Minibinder design against the putative cysteine protease YraA

A lone cysteine, followed directly by a histidine, sits in a loop at the binding site on YraA, a putative cysteine protease from Alphaproteobacteria. The target shown may be one domain of the protein, and the binder had 80 residues. All structures and outcomes below are computed predictions, untested by experiment.

Target sequence: MNPDALRMETKAVAFAKAFFDAGKPVAAICHGPWTIIETGAARGRQIASWPSLKTDLRNAGAEWMDQEVVVDGNLVSSRKPDDIPAFNRAMIDLFGQARRQTRRTA

Starting binder: QLLFIDFEPLPGDDDDDEPTFRLIFAFDDKKNPIFFIIAYAKKKYKDYVKENFKELLKELKEKFPDFSKEVIEKFEKLLQ

A model of the two together, with the target as the first chain:
Amino acid sequence: MNPDALRMETKAVAFAKAFFDAGKPVAAICHGPWTIIETGAARGRQIASWPSLKTDLRNAGAEWMDQEVVVDGNLVSSRKPDDIPAFNRAMIDLFGQARRQTRRTA
Amino acid sequence: QLLFIDFEPLPGDDDDDEPTFRLIFAFDDKKNPIFFIIAYAKKKYKDYVKENFKELLKELKEKFPDFSKEVIEKFEKLLQ
């Protein structure tokens, strides 16, 4: 395993966990939800992913969903590259919500 | 805080010489919270994934014109 790739994966997990802890928007597609599993934040969530992650997500306490996009609070997830248009639309909506909330708290 | 991670090849499976690629883009700024995007795809989907995320970038610029110019430029470089 490339040491730089391992270090970057560790940073991605830490950054994702900080987003989940703060209730900030997270979007993951294909095998990306594997990073969410590593944060521990998959528990109790509805998540779409590449189908090969179904058992891993269930073992992490998530409900795997066979849908082109799943929105669970601050988490948007999708299964495969063909789902990206729906994924993008959900991300834009989620980002808009997050901006409105930040403006109110500032 | 901005975190940008390029498409990188990840170790592939035994039956596939084509590694997975990941796109990780994160943006965390007090004025503009935030999204964290993570996409893993086979190398053969790299161009398709990039083209579709160019459409996302276009929509971000149109719908959120106060979105950070620095973030836009870094996202554009990542999608080259």
């Amino acid at each position: 395993m490339n040491p730089d790739a391992l270090r970057m994966e560790t940073k991605a997990v830490a950054f994702a966990k900080a987003f989940f802890d703060a209730g900030k928007p997270v979007a993951a597609i294909c095998h990306g939800p594997w990073t969410i599993i590593e944060t521990g934040a998959a528990r109790g969530r509805q998540i779409a992913s590449w189908p090969s992650l179904k058992t891993d997500l269930r073992n992490a306490g998530a409900e795997w969903m066979d849908q082109e996009v799943v929105v669970d609070g601050n988490l948007v997830s999708s299964r495969k590259p063909d789902d990206i248009p729906a994924f993008n639309r959900a991300m834009i909506d989620l980002f808009g919500q997050a901006r409105r909330q930040t403006r109110r708290t500032a | 805080q901005l975190l940008f991670i390029d498409f990188e090849p990840l170790p592939g499976d035994d039956d596939d010489d084509e590694p997975t690629f990941r796109l990780i883009f994160a943006f965390d700024d007090k004025k503009n919270p935030i999204f964290f995007i993570i996409a893993y795809a086979k190398k053969k989907y790299k161009d398709y994934v990039k083209e579709n995320f160019k459409e996302l970038l276009k929509e971000l610029k149109e719908k959120f014109p106060d979105f950070s110019k620095e973030v836009i430029e870094k996202f554009e470089k990542l999608l080259q």

Each trial mutated the best design so far and was compared with it. Mutated residues are the binder's, and the residues they touch are the target's.

Trial 1. N32G+I34G+F36M changed loop residues Asn32, which grazed Arg99, and Ile34, which lay against Phe19, plus Phe36, which touched Phe15, Ala16 and Phe19 from the second strand. The variant was predicted to bind better than the starting design and was kept. Met36 reached Ala12 too and preserved the backbone hydrogen bonds to Pro25 and Ala27. Flexible methionine may fit this patch better, though the glycines could also have contributed.

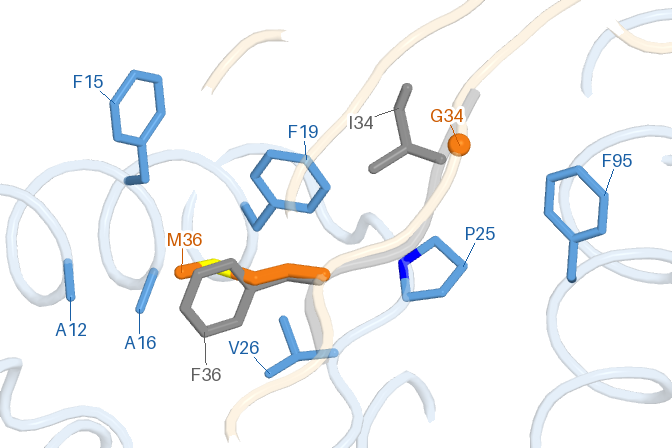
F36M and I34G near target Ala12, Phe15 and Phe19, with old side chains gray, new ones orange and target residues blue. Each close-up shows one of several predicted models, with close polar atoms joined by dashes; the description keeps to bonds found in a majority of the models.

Trial 2. D6N+V49Q+F53L replaced Asp6, which touched Met8, and helix residues Val49 and Phe53, which rested on Ile84 and Phe87. The predicted effect was much weaker binding. Asn6 and Leu53 had no stable contacts, and polar Gln49 only brushed the target, suggesting poorer hydrophobic packing along the helix.

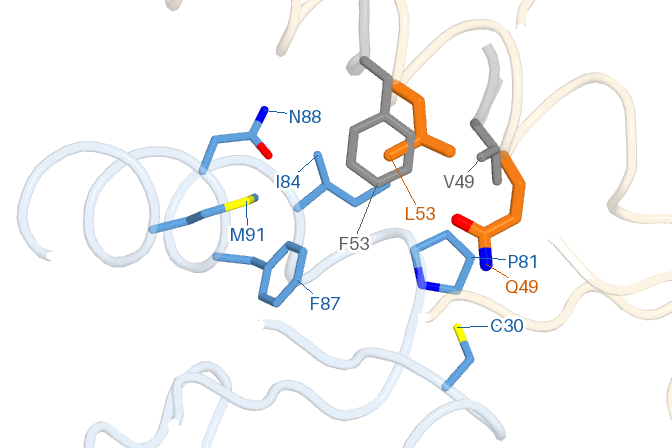
V49Q and F53L near target Ile84 and Phe87.

Trial 3. M36L+K63S+F64L altered Met36 on the Phe15 patch, Lys63 near Ile92, and Phe64 against Phe95 and Gly96. The complex was predicted to form less readily. Positions 63 and 64 kept their contacts, but Leu36 lost Ala12 and Phe15 while gaining Val26. Branched leucine may lack methionine's reach.

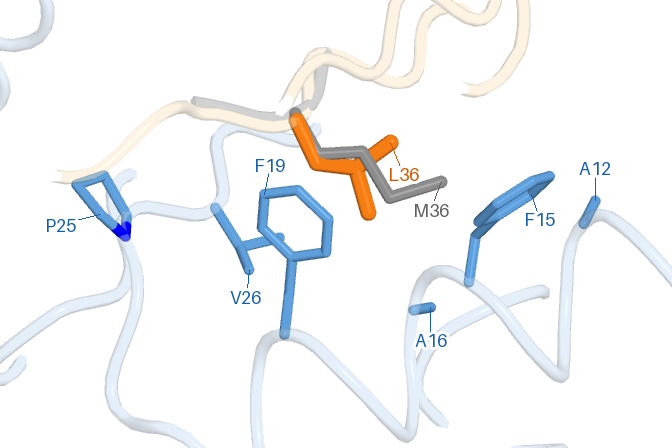
M36L near target Ala12, Phe15 and Val26.

Trial 4. L3H+F27M+N52R+L56F replaced Leu3 (on Phe15 and Phe19), Phe27 (on Phe95), and helix residues Asn52 (on Ile84 and Asn88) and Leu56 (on Asn88, Met91 and Ile92). Predicted binding improved, and this became the best design so far. His3 and Met27 lost contacts, Arg52 retained those of asparagine, and Phe56 added Phe95. The larger ring plausibly filled this hydrophobic surface better, though it was not tested alone.

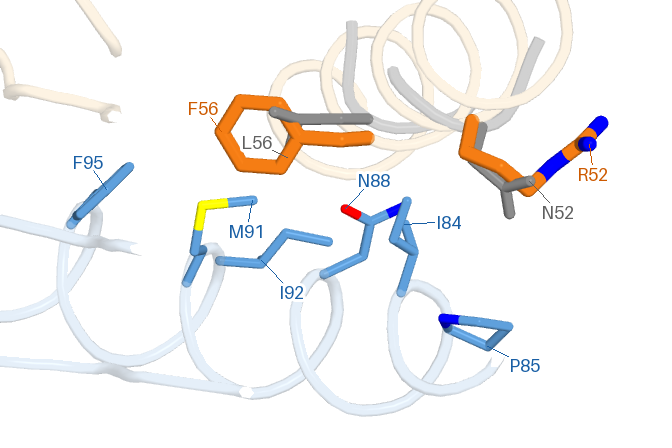
L56F and N52R near target Ile84, Asn88, Met91 and Phe95.

Trial 5. E8R+D28E+D29I changed loop residues Glu8, which touched Ala5, and Asp28 and Asp29, which formed salt bridges with Lys24 and Arg99. The variant was predicted to be a worse binder. Glu28 kept its bridge, Ile29 made no lasting contact, and Arg8 grazed Asp4 and Met8. Losing the Arg99 charge pair may have contributed.

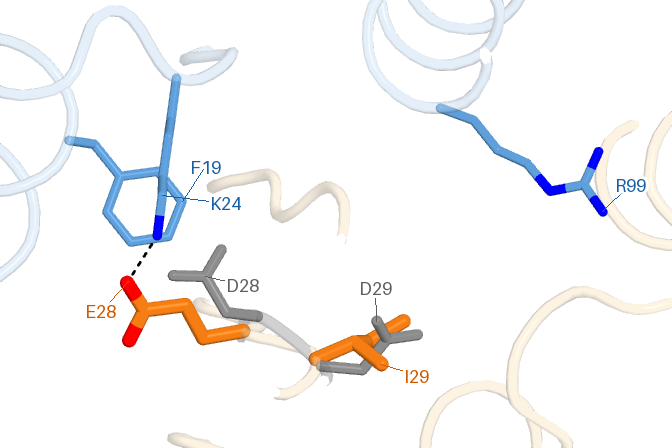
D28E and D29I near target Lys24 and Arg99.

Trial 6. F4Y+I38E+F67N replaced Phe4 (grazing Met8), strand residue Ile38 (on Ala28, Gly32 and Thr35) and Phe67 (on Phe95 and Arg99). Binding was expected to weaken. Tyr4 lost contact and Asn67 retained only Phe95. Glu38 gained a hydrogen bond to Thr35, which may not have repaid the cost of placing a charge in a largely nonpolar spot.

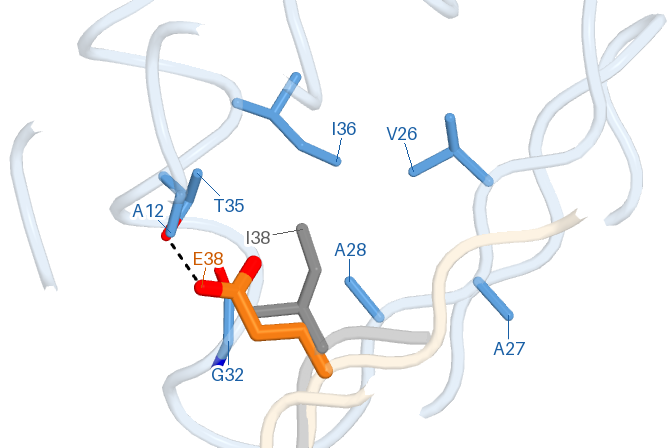
I38E near target Ala28, Gly32 and Thr35.

Trial 7. P11I+Y40L+Y45D changed Pro11 on Met1, Tyr45 on Pro81, and strand residue Tyr40, which touched His31 and Gly32 and hydrogen-bonded to Glu9 and Thr35. The complex was predicted to form about as readily, and the variant was not kept. Ile11 lost contact and Asp45 still touched Pro81. Leu40 traded the tyrosine's hydrogen bonds for a backbone bond to His31, perhaps an even exchange.

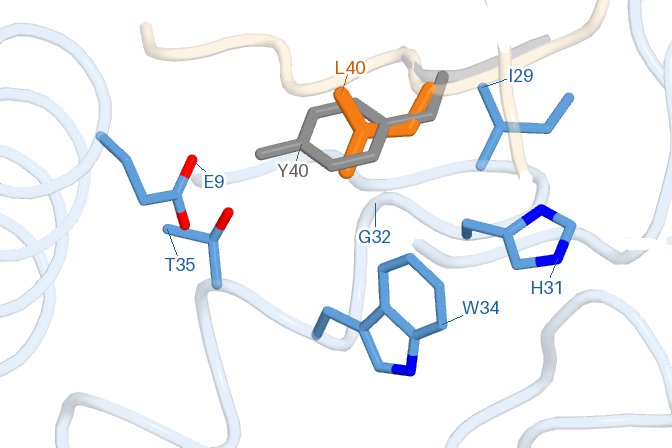
Y40L near target Glu9, His31 and Thr35.

Trial 8. F4D+D29Q+F56S replaced Phe4 near Met8, Asp29 paired with Arg99, and Phe56 on Asn88, Met91, Ile92 and Phe95. Predicted binding fell sharply. Asp4 and Gln29 had no stable partners. Ser56 hydrogen-bonded to Asn88 but lost all three hydrophobic neighbors, probably the main cost.

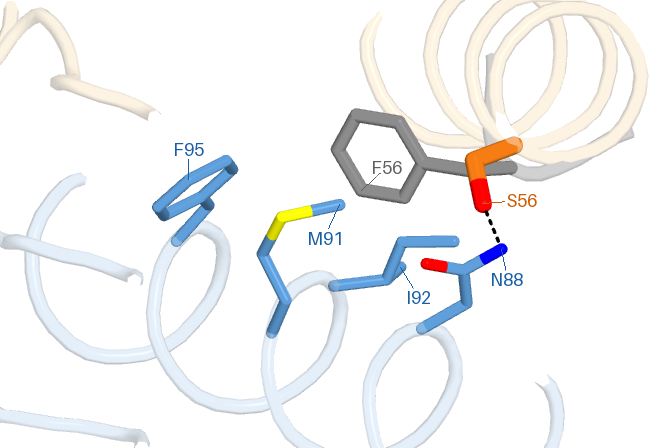
F56S near target Asn88, Met91, Ile92 and Phe95.

Trial 9. F4L+I38M+R52F+S68T altered Phe4 and Ser68, which grazed Met8 and Arg99, along with Ile38 on the Ala28 patch and Arg52 on Ile84. The variant was predicted to be a far worse binder. Leu4 and Thr68 lost contact, Met38 exchanged Gly32 for Ile36, and Phe52 lacked the backbone hydrogen bond to Asn88. Either of the last two changes could have disturbed the fit.

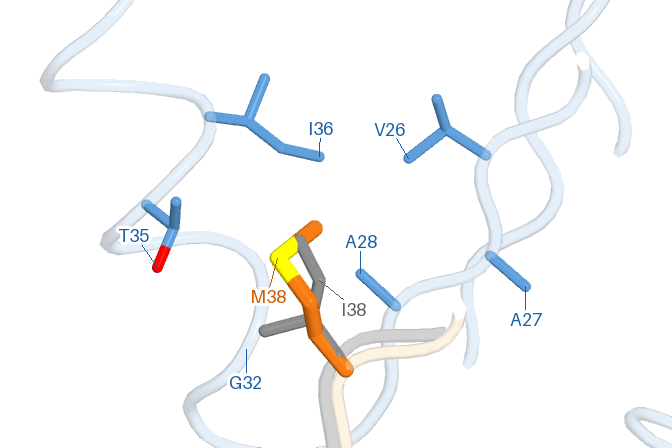
I38M near target Ala28, Gly32, Thr35 and Ile36.

Trial 10. P11F+Y45F+F53V replaced Pro11 on Met1, Tyr45 on Pro81, and Phe53 on Phe87 and Met91. The predicted effect was weaker binding. Phe45 stayed on Pro81, but Phe11 and Val53 made no stable contact, and binder Val49 lost Ile84. Valine was probably too short to reach across from the helix.

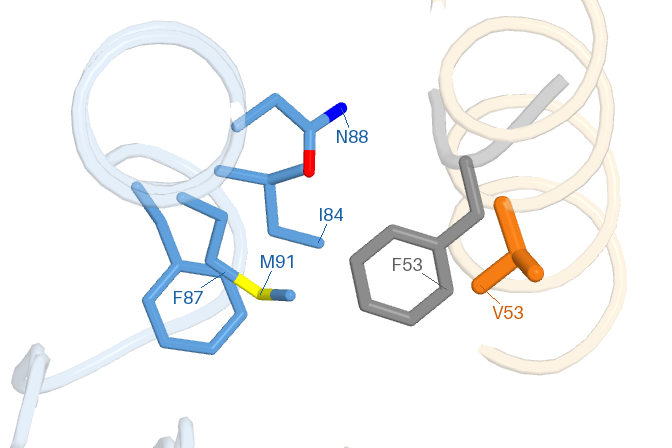
F53V near target Phe87 and Met91.

Trial 11. L2Y+D13L+Y40L+F64Y changed Leu2 on Phe15, the uninvolved Asp13, Tyr40 beside His31, and Phe64 on Ile92, Gly96 and Arg100. The complex was predicted to form about as readily, so the best design so far stood. Both new tyrosines kept the old contacts, Leu13 touched His31, and Leu40 again bonded to its backbone. Similar packing may explain the tie.

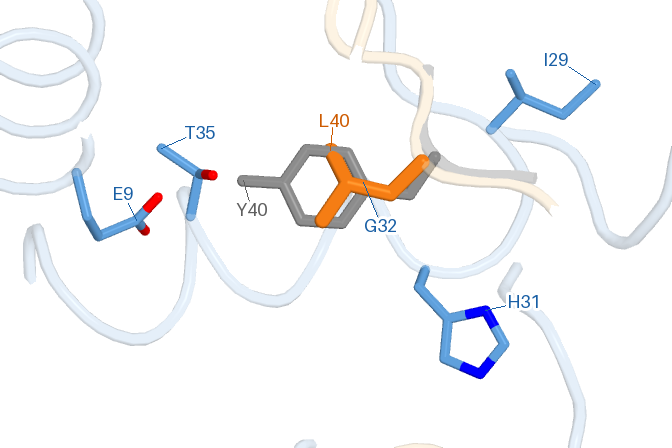
Y40L near target His31 and Gly32.

Trial 12. E8Q+D29S+F35I+I37D replaced Glu8 on Ala5, Asp29 paired with Arg99, and strand residues Phe35 (on Phe95) and Ile37 (on Met91 and Phe95). Predicted binding was far weaker. The binder shifted position, Ser29 touched Lys24 instead, and Ile35 and Asp37 lost contact. A charge on the strand's hydrophobic face was probably especially disruptive.

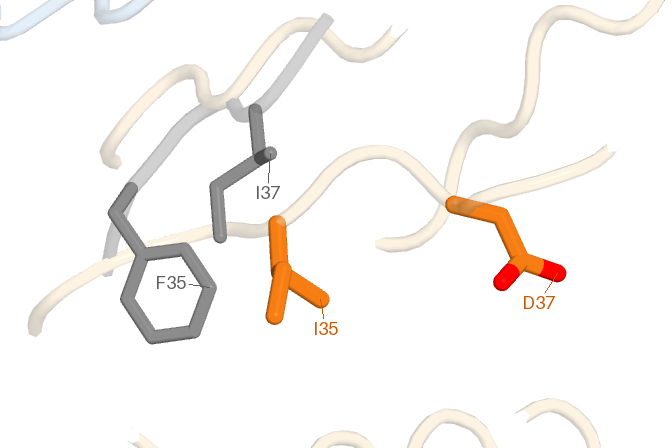
F35I and I37D, with the old binder overlaid on the new pose and no target residue near enough to draw.

Trial 13. P11I+Y40F+F64K altered Pro11 on Met1, Tyr40 beside His31, and Phe64 on Ile92, Gly96 and Arg100. The variant was predicted to bind about as well and was not adopted. Phe40 made the same contacts as leucine had, and Lys64 hydrogen-bonded to the backbone of Ile92 and Phe95, possibly offsetting lost packing. Binder Asp29 lost its salt bridge, which therefore seemed dispensable here.

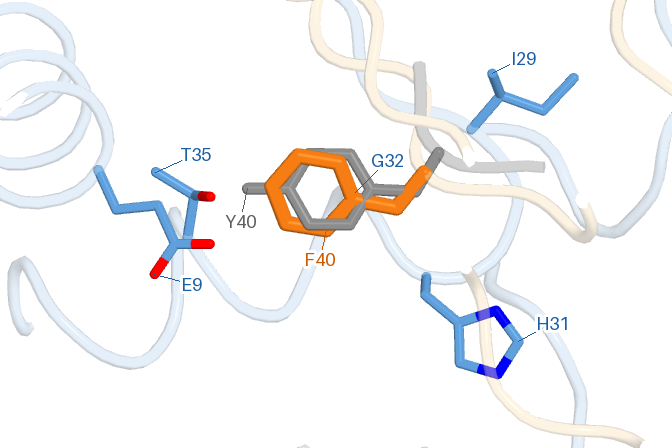
Y40F near target Glu9, His31 and Thr35.

Trial 14. E8A+F35M+I38V+Y45L replaced Glu8 on Ala5, Phe35 on Phe95, Ile38 on the Ala28 patch and Tyr45 on Pro81. Binding was expected to weaken. Met35 added Pro25 and Met91, and Leu45 kept Pro81, but Ala8 lost contact and Val38 lost Ala28 and Thr35. Valine may have underfilled that spot.

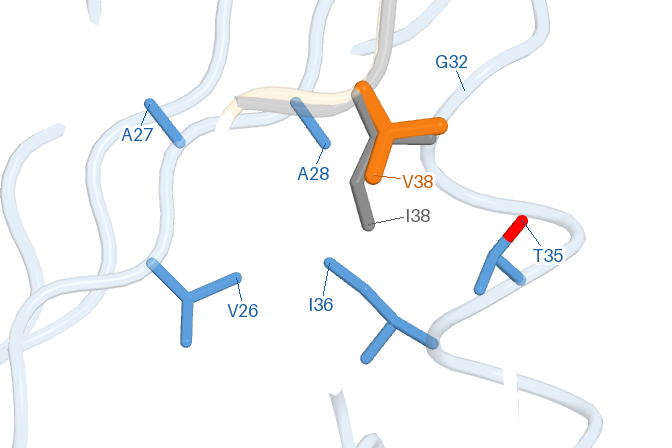
I38V near target Ala28, Gly32 and Thr35.

Trial 15. P33Y+F53Y+K63W changed Pro33 on Pro25 and Ala98, Phe53 on Phe87 and Met91, and Lys63, which touched Ile92 and paired with Asp93. The complex was predicted to form far less readily. Tyr33 gained contacts with Phe95 and Arg99, but Trp63 lost the salt bridge and Tyr53 only skimmed the target. Its hydroxyl may suit that nonpolar surface poorly, and removing proline may have loosened the loop.

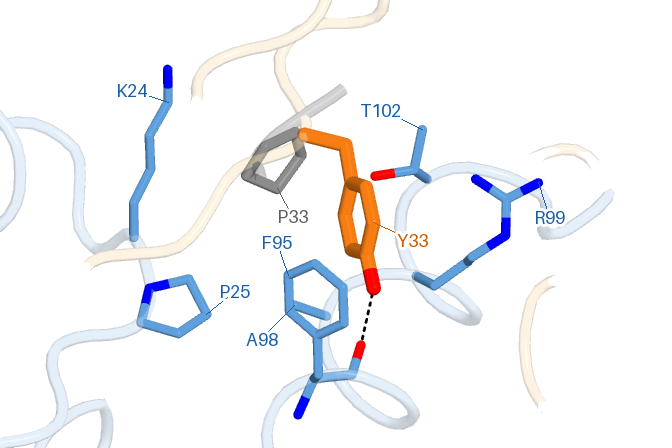
P33Y near target Phe95, Ala98 and Arg99.

Trial 16. E8S+F53M+D66R replaced Glu8 on Ala5, Phe53 on Phe87 and Met91, and Asp66 near Arg99 and Arg103. Predicted binding was essentially unchanged, and the variant was set aside. Ser8 and Arg66 made no stable contact, and Met53 only brushed Met91. The contacts did not explain why methionine was tolerated.

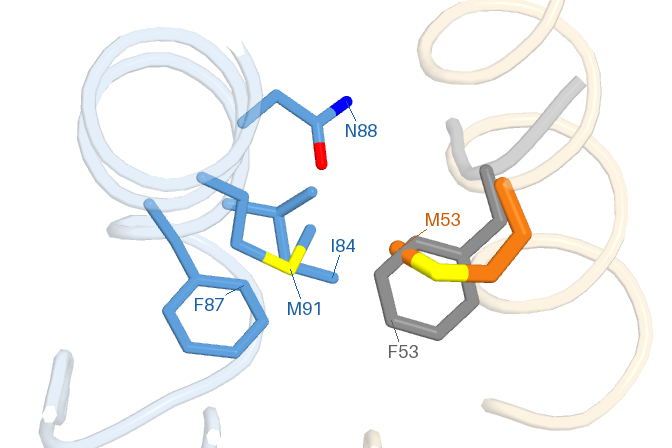
F53M near target Phe87 and Met91.

Trial 17. F4E+G12M+Y40L changed Phe4 near Met8, the uninvolved Gly12, and Tyr40 beside His31. The variant was predicted to be a better binder and was kept. Glu4 grazed Phe15, Met12 made no stable contact, and Leu40 bonded to the His31 backbone. Binder Ile5, Pro19 and Ala41 gained Phe15, His31 and Cys30, respectively. Y40L had twice appeared in ties, so it could not take the credit alone.

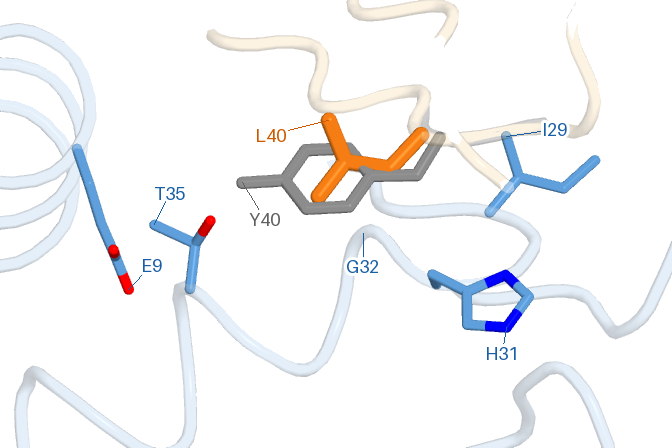
Y40L near target His31, Gly32 and Thr35.

The best design overall combined the mutations of trials 1, 4 and 17. It was predicted to bind far better than the start, with a confidently modelled interface.

Final binder: QLHEIDFEPLPMDDDDDEPTFRLIFAMDDKKGPGFMIIALAKKKYKDYVKERFKEFLKELKEKFPDFSKEVIEKFEKLLQ

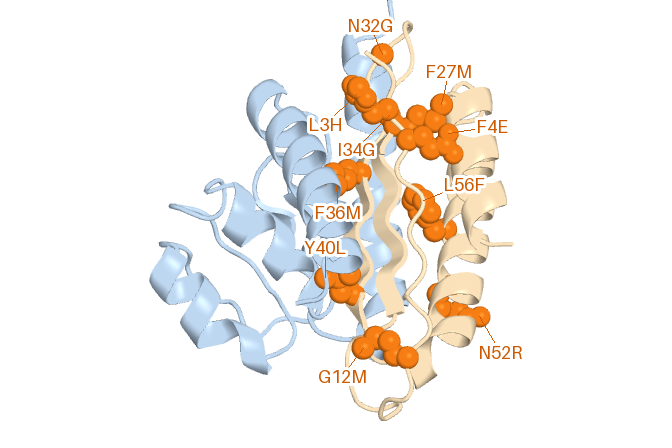
The final complex, with the target pale blue, the binder pale orange and side chains that differ from the start as orange spheres.

The predictions favored a binder strand that pairs with the target backbone from Pro25 to His31 and carries hydrophobic side chains on both faces. On the binder, Met36 suited the Phe15 and Phe19 patch, Phe35 and Ile37 covered Phe95, and Ile38 fitted against Ala28 and Thr35. Position 40 accepted leucine, phenylalanine or tyrosine.

Along the binder's helix, the predictions favored Val49 and Arg52 against target Ile84, phenylalanine or methionine at 53, and a large hydrophobic residue such as Phe56 over target Met91, Ile92 and Phe95. Binder Asp28, Asp29 and Lys63 supplied peripheral salt bridges, while position 64 was more tolerant.

Because mutations came in groups, individual effects remain inferences. The predictions argued against charges at binder positions 37 and 38, valine or methionine at 38, polar side chains at 49 and 56, and leucine, valine or tyrosine at 53.